The target is a stress responsive protein from Bacteroidota, and the sequence shown may be only one domain of it.

Target: MVKHVVMWRFKDEANGNTKSENIKKTIEILQSLKGKIETLSSLETGENFNPSEAAFDLVLITTHPDKEGLDAYQTHPDHKEAGAFIGSVVSERVVTDFEF

Starting nanobody: QVQLVESGGGSVQAGGSLRLSCAASGNLSNAVAMGWFRQGPGKEREGVASILIRSGFRYYTDSVKGRFTISQDNAKNTIYLQMNSLKPEDTAMYFCAGLFDRDEDGNSYDVEEYWGRGTQVTVSS

Here is the predicted structure of the unmutated complex.
């Protein structure tokens, strides 16, 4: 099994929306991927509640059967479209991918 | 370069309906999302509805859910906002906006944002 963990910091404003609105919209878009991508075994999102200089705003946690499954998820057209929107509203992205 | 042109605004009585159109022209091959925003008198601009062009995923702000419907006609490069059960608080300038991916491989977060000039919607009680 492979786990894909992504964290973002959001712009204060983007696309005519506030940070809070863009986080909400991003969560809804990400959750809409459930059941649409065969190699997406699970998907969870979490909004940070504890502010600090090290804090990010939103986490995405996905699982996949193997590394090939993660690649198929990342290259899936629905994922690419979601990623383009998310990229327009975030200022920073970090990623950790690992086997478990 | 992309141009967005809204139409369909006007005046209507409360409870009535209007359909807004937003025609897109120019290089549209990398369209990611389009949507509607509005700004009422003395208010901040707010998102109303949006659609992801490929997947058809639709997002609505809470105040319009069940009353407004966003849709697309890809053959005409046009999105619509069907506005039903209109209320005086829906009075606003309505703007069309679009996001276009500048990176053709689709792995980049480099997008361009375009806005129309707006169309006025006035709902009288």
């Amino acid at each position: 099994m492979v786990k894909h963990v992504v964290m973002w910091r959001f712009k204060d404003e983007a696309n005519g929306n506030t940070k809070s609105e863009n986080i909400k919209k991003t969560i809804e878009i990400l959750q809409s991927l459930k059941g649409k991508i065969e190699t997406l075994s699970s998907l969870e999102t979490g909004e940070n509640f504890n502010p600090s200089e090290a804090a990010f705003d939103l986490v995405l946690i996905t699982t996949h059967p193997d590394k090939e499954g993660l690649d198929a998820y990342q290259t899936h057209p629905d994922h690419k479209e979601a990623g383009a929107f998310i990229g327009s509203v975030v200022s920073e992205r970090v990623v950790t991918d690992f086997e478990f | 370069q992309v141009q967005l042109v809204e139409s369909g605004g006007g005046s209507v009585q409360a409870g009535g309906s209007l359909r807004l159109s937003c025609a897109a022209s120019g290089n549209l091959s990398n369209a990611v999302a389009m949507g509607w925003f509005r700004q009422g008198p003395g208010k901040e601009r707010e998102g109303v509805a949006s659609i992801l062009i490929r997947s058809g995923f639709r997002y609505y702000t809470d105040s319009v859910k069940g009353r407004f419907t966003i849709s697309q006609d890809n053959a005409k490069n046009t999105i619509y906002l069907q506005m039903n059960s209109l209320k005086p608080e829906d009075t606003a300038m309505y703007f069309c906006a679009g996001l276009f991916d500048r990176d053709e491989d689709g792995n980049s977060y480099d997008v361009e944002e375009y806005w129309g000039r707006g169309t006025q919607v006035t709902v009288s009680s």

Every complex structure here was predicted by computer, and each effect on binding was inferred from those predicted structures, not measured.

## Mutant 1: Leu99 to Val

The first mutant replaced Leu99 with Val in CDR3 of the nanobody (both chains are numbered sequentially from their first residue). The replacement is computed to be unfavorable, so the starting design remained the best design so far. Leu99 had packed against the target's Asn15, whereas Val99 only grazed Asn15 and Ser88. Valine is smaller, and it probably could not fill the same space.

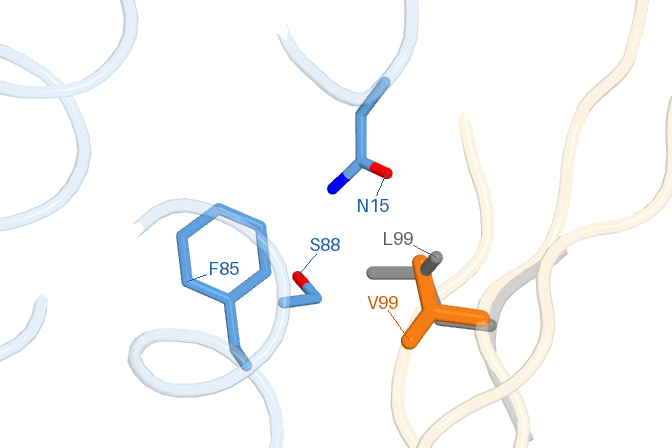
Leu99 to Val near target residues Asn15, Phe85 and Ser88, with the old side chain in gray, the new one in orange and the target's residues in blue. Only one of the repeated predictions is pictured each time, with dashes for its possible hydrogen bonds; the description keeps to bonds found in a majority of the models.

## Mutant 2: Arg54 to Leu with Glu113 to Leu

Two replacements were made together, Arg54 to Leu in CDR2 and Glu113 to Leu in CDR3. The pair is predicted to improve binding, and both leucines were carried forward. Arg54 had formed a salt bridge with the target's Asp78, packed on Pro77 and made a backbone hydrogen bond to Glu81. Leu54 gave up the salt bridge but kept the other two contacts and also packed on Glu81. At position 113, both the old and the new side chain lay against Asn15. Nearby, the binder's Leu99 shifted from Asn15 to Ser88, and Phe37 lost its contact with Asn15. Nonpolar leucine may suit the surface around Pro77, but the two replacements were not tested separately, so neither can claim the gain.

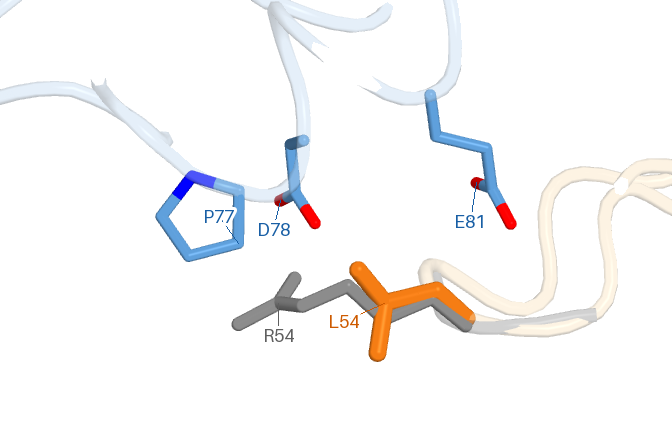
Arg54 to Leu beside target residues Pro77, Asp78 and Glu81.

## Mutant 3: Ser55 to Tyr with Leu113 to Tyr

This mutant placed tyrosine at two positions, Ser55 in CDR2 and Leu113 in CDR3. It is predicted to impair binding severely, and neither replacement was kept. In the best design so far, Ser55 hydrogen-bonded to the target's Glu81 through both its backbone and its side chain, while Leu113 packed on Asn15. With the tyrosines, the model no longer settled on a reliable placement, so there are no new contacts to read. Tyrosine is far larger than serine and may not fit so close to Glu81, though the pair leaves open which replacement did the harm.

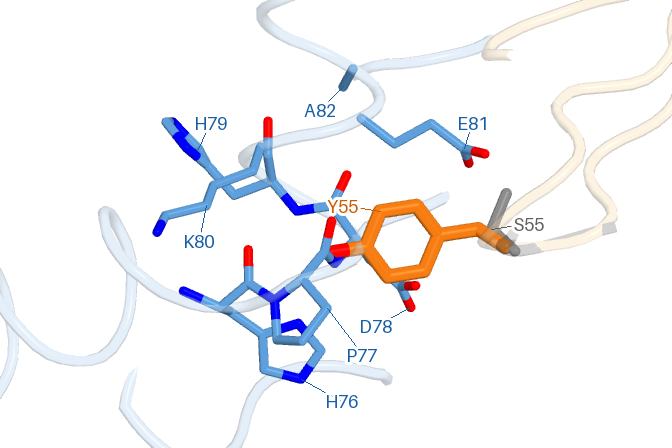
Ser55 to Tyr, laid onto the earlier design's pose, near target residues Pro77, Asp78 and Glu81.

## Mutant 4: Val32 to His

Here Val32, in CDR1, became His. The replacement is predicted to destabilize the complex strongly, and Val32 stayed. Both side chains packed on the target's Ala84, so the contacts alone do not account for so large a loss. One plausible reason is polarity: histidine is a poorer match than valine for a small, nonpolar alanine.

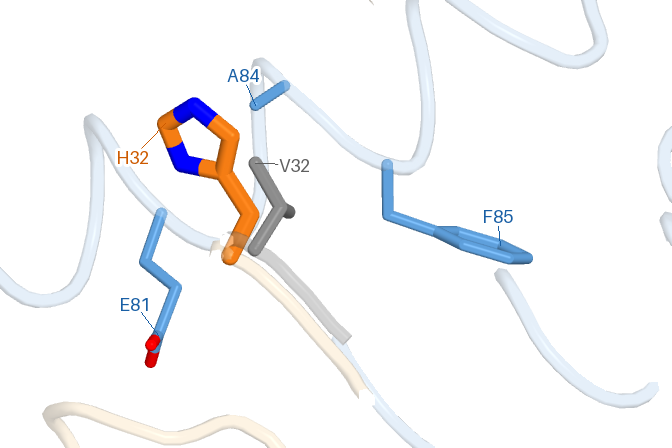
Val32 to His near target residues Glu81, Ala84 and Phe85.

## Mutant 5: Val32 to Leu

The same CDR1 position was then changed from Val to Leu. Predicted binding was stronger, and Leu32 joined the best design so far. Val32 had touched only Ala84, but Leu32 packed on Glu81, Ala84 and Phe85 of the target. Elsewhere, the binder's Lys65 gained a salt bridge with Glu28, and Leu99 moved from Phe85 and Ser88 back to Asn15. The longer nonpolar side chain probably covers more of this helical surface.

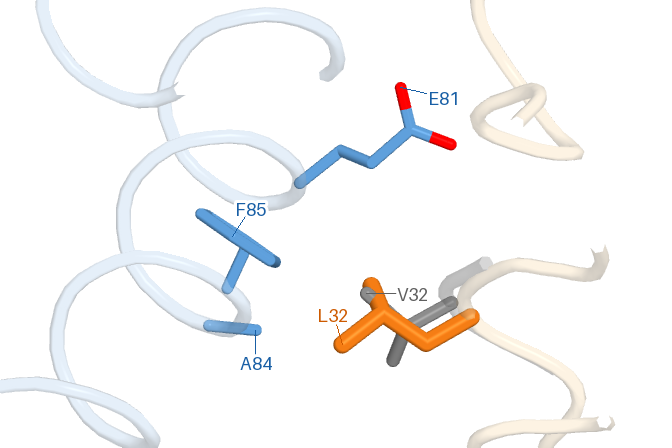
Val32 to Leu near target residues Glu81, Ala84 and Phe85.

## Mutant 6: Ser55 to His

Ser55 in CDR2 was replaced again, this time alone and with His. The change is computed to be highly unfavorable, and serine was retained. Ser55 had made its backbone and side-chain hydrogen bonds to the target's Glu81; the histidine version gave no dependable placement. Histidine is polar too, so its greater size is the likelier problem.

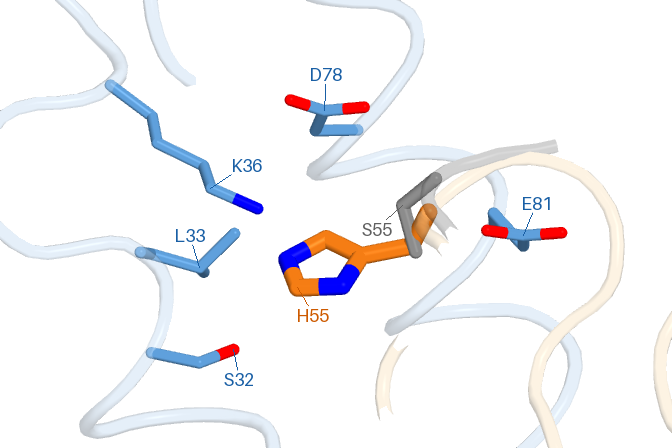
Ser55 to His near target residues Ser32, Asp78 and Glu81.

## Mutant 7: Tyr109 to Asn

Tyr109, in CDR3, was replaced with Asn. Predicted binding was essentially unchanged, so the best design so far kept its tyrosine. Both side chains packed on the target's Gly87. Glycine offers no side chain to grip, which may be why losing the aromatic ring cost so little.

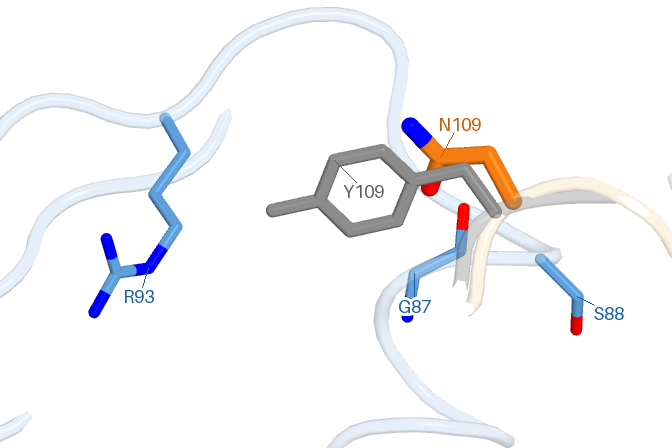
Tyr109 to Asn near target residues Gly87, Ser88 and Arg93.

## Mutant 8: Leu32 to Val with Val111 to Thr

This mutant returned Leu32 in CDR1 to Val and changed Val111 in CDR3 to Thr. Together, the replacements are predicted to weaken binding, and neither was adopted. Val32 still packed on the target's Ala84 and Phe85 but lost Glu81, while Thr111 only brushed Ala84 and Ser88, where Val111 had packed on Ser88. The binder's Lys65 also lost its salt bridge with Glu28, and Leu99 left Asn15 for Phe85 and Ser88. The shorter side chain at position 32 is a likely contributor, since the opposite change had helped on its own, but this pair does not show what the threonine did.

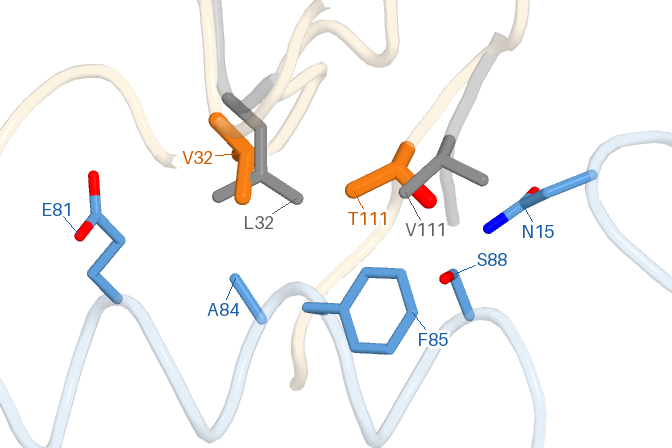
Leu32 to Val and Val111 to Thr near target residues Asn15, Glu81, Ala84, Phe85 and Ser88.

## Mutant 9: Ser108 to Asp with Val111 to Thr

Val111 to Thr was tried again, now beside Ser108 to Asp, also in CDR3. The pair is computed to be neutral, and the best design so far did not change. Neither Ser108 nor Asp108 held a steady contact with the target, and both Val111 and Thr111 packed on Ser88. Valine and threonine are similar in size, which may explain the easy exchange, although two opposing effects could also cancel.

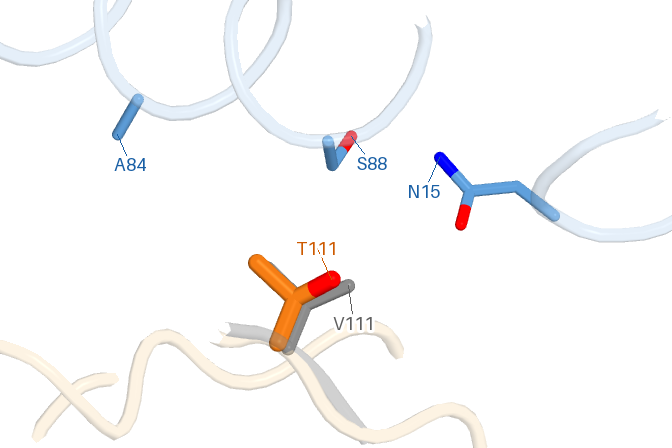
Val111 to Thr near target residues Asn15, Ala84 and Ser88.

## Mutant 10: Ser50 to Trp

In CDR2, Ser50 was replaced with Trp. This is predicted to impair binding greatly, and the serine stayed. Ser50 had hydrogen-bonded to the target's Lys25; with tryptophan, no trustworthy arrangement of the two proteins emerged. The bulky ring system probably does not fit where a small serine sat.

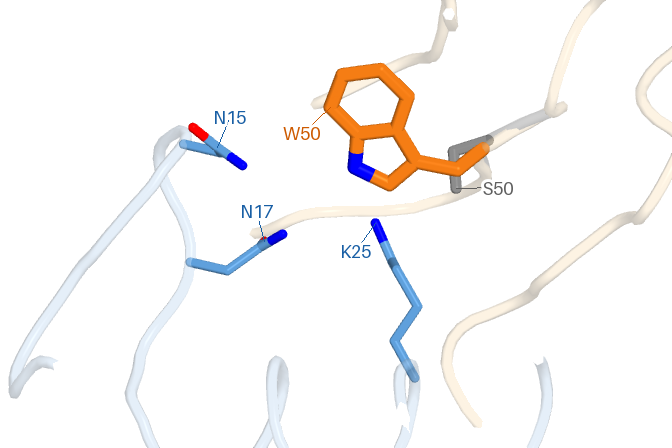
Ser50 to Trp, laid onto the earlier design's pose, near target residues Asn15, Asn17 and Lys25.

## Mutant 11: Tyr59 to Val

Tyr59, near the end of CDR2, was changed to Val. The replacement is predicted to destabilize the complex by a wide margin, so Tyr59 was kept. It had hydrogen-bonded to the target's Glu21 and packed on Glu21, Lys24, Lys25 and Glu28. The valine version had no well-defined pose. Valine has neither the hydroxyl group nor the broad ring of tyrosine, and this charged, polar stretch probably needs one or both.

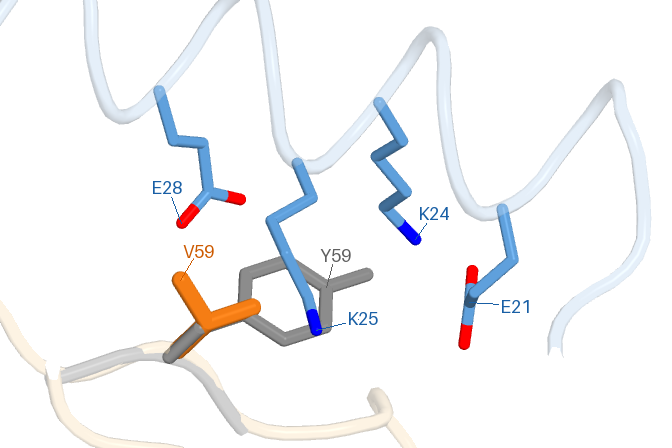
Tyr59 to Val, laid onto the earlier design's pose, near target residues Glu21, Lys24, Lys25 and Glu28.

## Mutant 12: Leu32 to Phe

Leu32 in CDR1 was next replaced with Phe. Predicted binding was much weaker, and leucine remained. Phe32 still packed on the target's Glu81 and Ala84 but lost Phe85. Other binder contacts went too: Leu54 with Glu81, Leu99 with Asn15 and Val111 with Ser88, while Phe37 gained Asn15. The larger aromatic ring may have pushed its neighbors out of place.

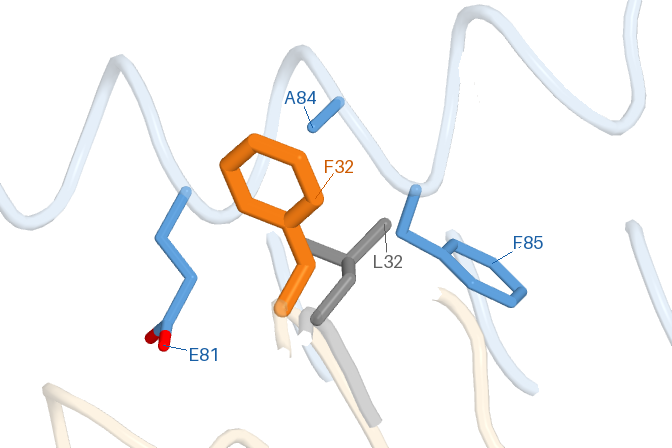
Leu32 to Phe near target residues Glu81, Ala84 and Phe85.

## Mutant 13: Ser55 to Asp

Ser55 in CDR2 was now replaced with Asp. The change is computed to be very unfavorable, and Ser55 was kept once more. Its paired hydrogen bonds to the target's Glu81 could not be traced in the mutant, which had no reliable pose. An aspartate here would put a negative charge beside the acidic Glu81, and the two would be expected to repel.

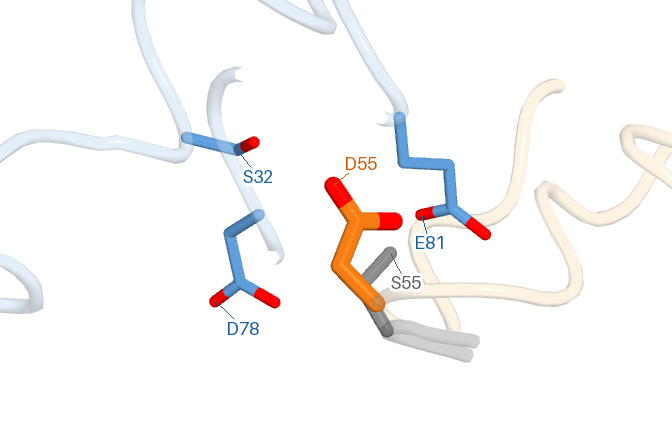
Ser55 to Asp, laid onto the earlier design's pose, near target residues Ser32, Asp78 and Glu81.

## Mutant 14: Tyr109 to Pro

Tyr109 in CDR3 was replaced with Pro. The effect is predicted to be negligible, and tyrosine stayed in place. As with asparagine, the new side chain kept the contact with the target's Gly87. This position seems to ask little of the side chain it carries.

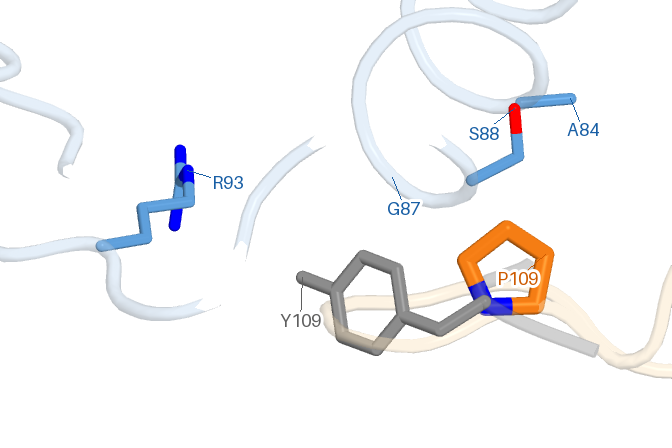
Tyr109 to Pro near target residues Ala84, Gly87, Ser88 and Arg93.

## Mutant 15: Asp101 to Glu

Asp101, in CDR3, was lengthened to Glu, which has the same charge. The replacement is predicted to improve binding, and Glu101 was carried forward. Yet both side chains made only a marginal contact with the target's Ala84, so the contacts do not explain the gain.

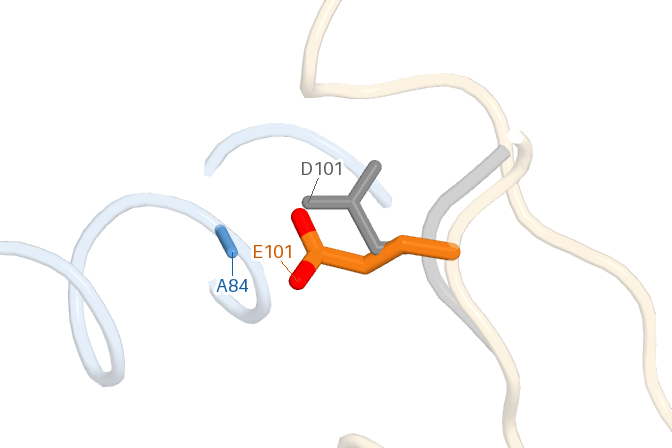
Asp101 to Glu near target residue Ala84.

## Mutant 16: Leu54 to Pro with Val111 to Thr

This mutant combined Leu54 to Pro in CDR2 with Val111 to Thr in CDR3. Together they are predicted to impair binding drastically, and neither was kept. Leu54 had packed on the target's Pro77 and Glu81 and made a backbone hydrogen bond to Glu81, while Val111 had packed on Ser88. The mutant produced no convincing pose. Proline is the likelier culprit, because its rigid ring restricts the backbone and threonine had been tolerated in an earlier pair, but the two were not separated.

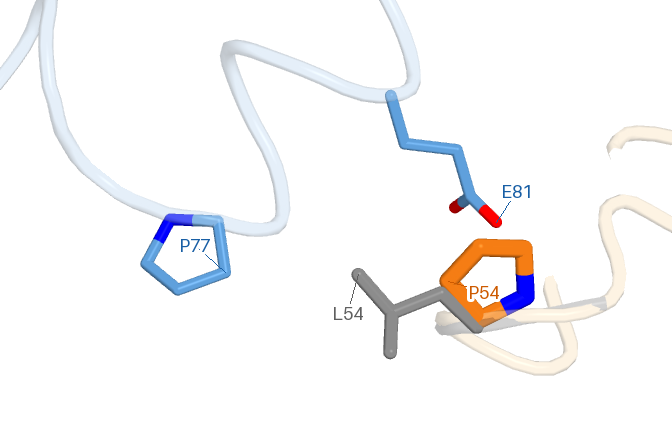
Leu54 to Pro, laid onto the earlier design's pose, near target residues Pro77 and Glu81.

## The overall best design

The best design overall carries Val32 to Leu, Arg54 to Leu, Asp101 to Glu and Glu113 to Leu. Its predicted binding is far stronger than that of the starting nanobody.

Final nanobody: QVQLVESGGGSVQAGGSLRLSCAASGNLSNALAMGWFRQGPGKEREGVASILILSGFRYYTDSVKGRFTISQDNAKNTIYLQMNSLKPEDTAMYFCAGLFERDEDGNSYDVELYWGRGTQVTVSS

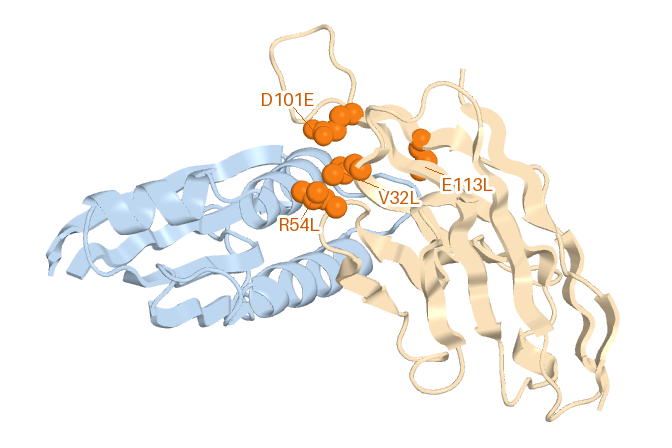
The whole final complex, with the target in pale blue, the binder in pale orange and the side chains that differ from the start as orange spheres.

## What this target wants from a binder

The predictions favor a CDR2 that fits closely against the target's helices. Position 55 should stay a small serine, hydrogen-bonded to Glu81: His and Asp each failed there alone, and Tyr failed as part of a pair. Position 50 also favors serine, near Lys25, over a bulky tryptophan. Position 59 favors tyrosine, which reaches Glu21, Lys25 and Glu28, over a plain valine.

Position 32 in CDR1 wants a nonpolar side chain of the right size for Glu81, Ala84 and Phe85. Leucine did better than valine, while histidine and phenylalanine were both much worse. At position 54, leucine against Pro77 and Glu81 looks suitable and proline looks risky, though both were tested only in pairs. Leucine at 113, against Asn15, shares that doubt. At position 99, leucine is favored over the shorter valine.

Positions 109 and 111 appear more forgiving. Asn and Pro matched Tyr at 109, and Thr at 111 was neutral in one pair. Glu at 101 is favored for reasons the contacts do not reveal. Above all, the predictions advise against bulk or added negative charge beside Glu81, and against giving up the tyrosine that spans Glu21 to Glu28.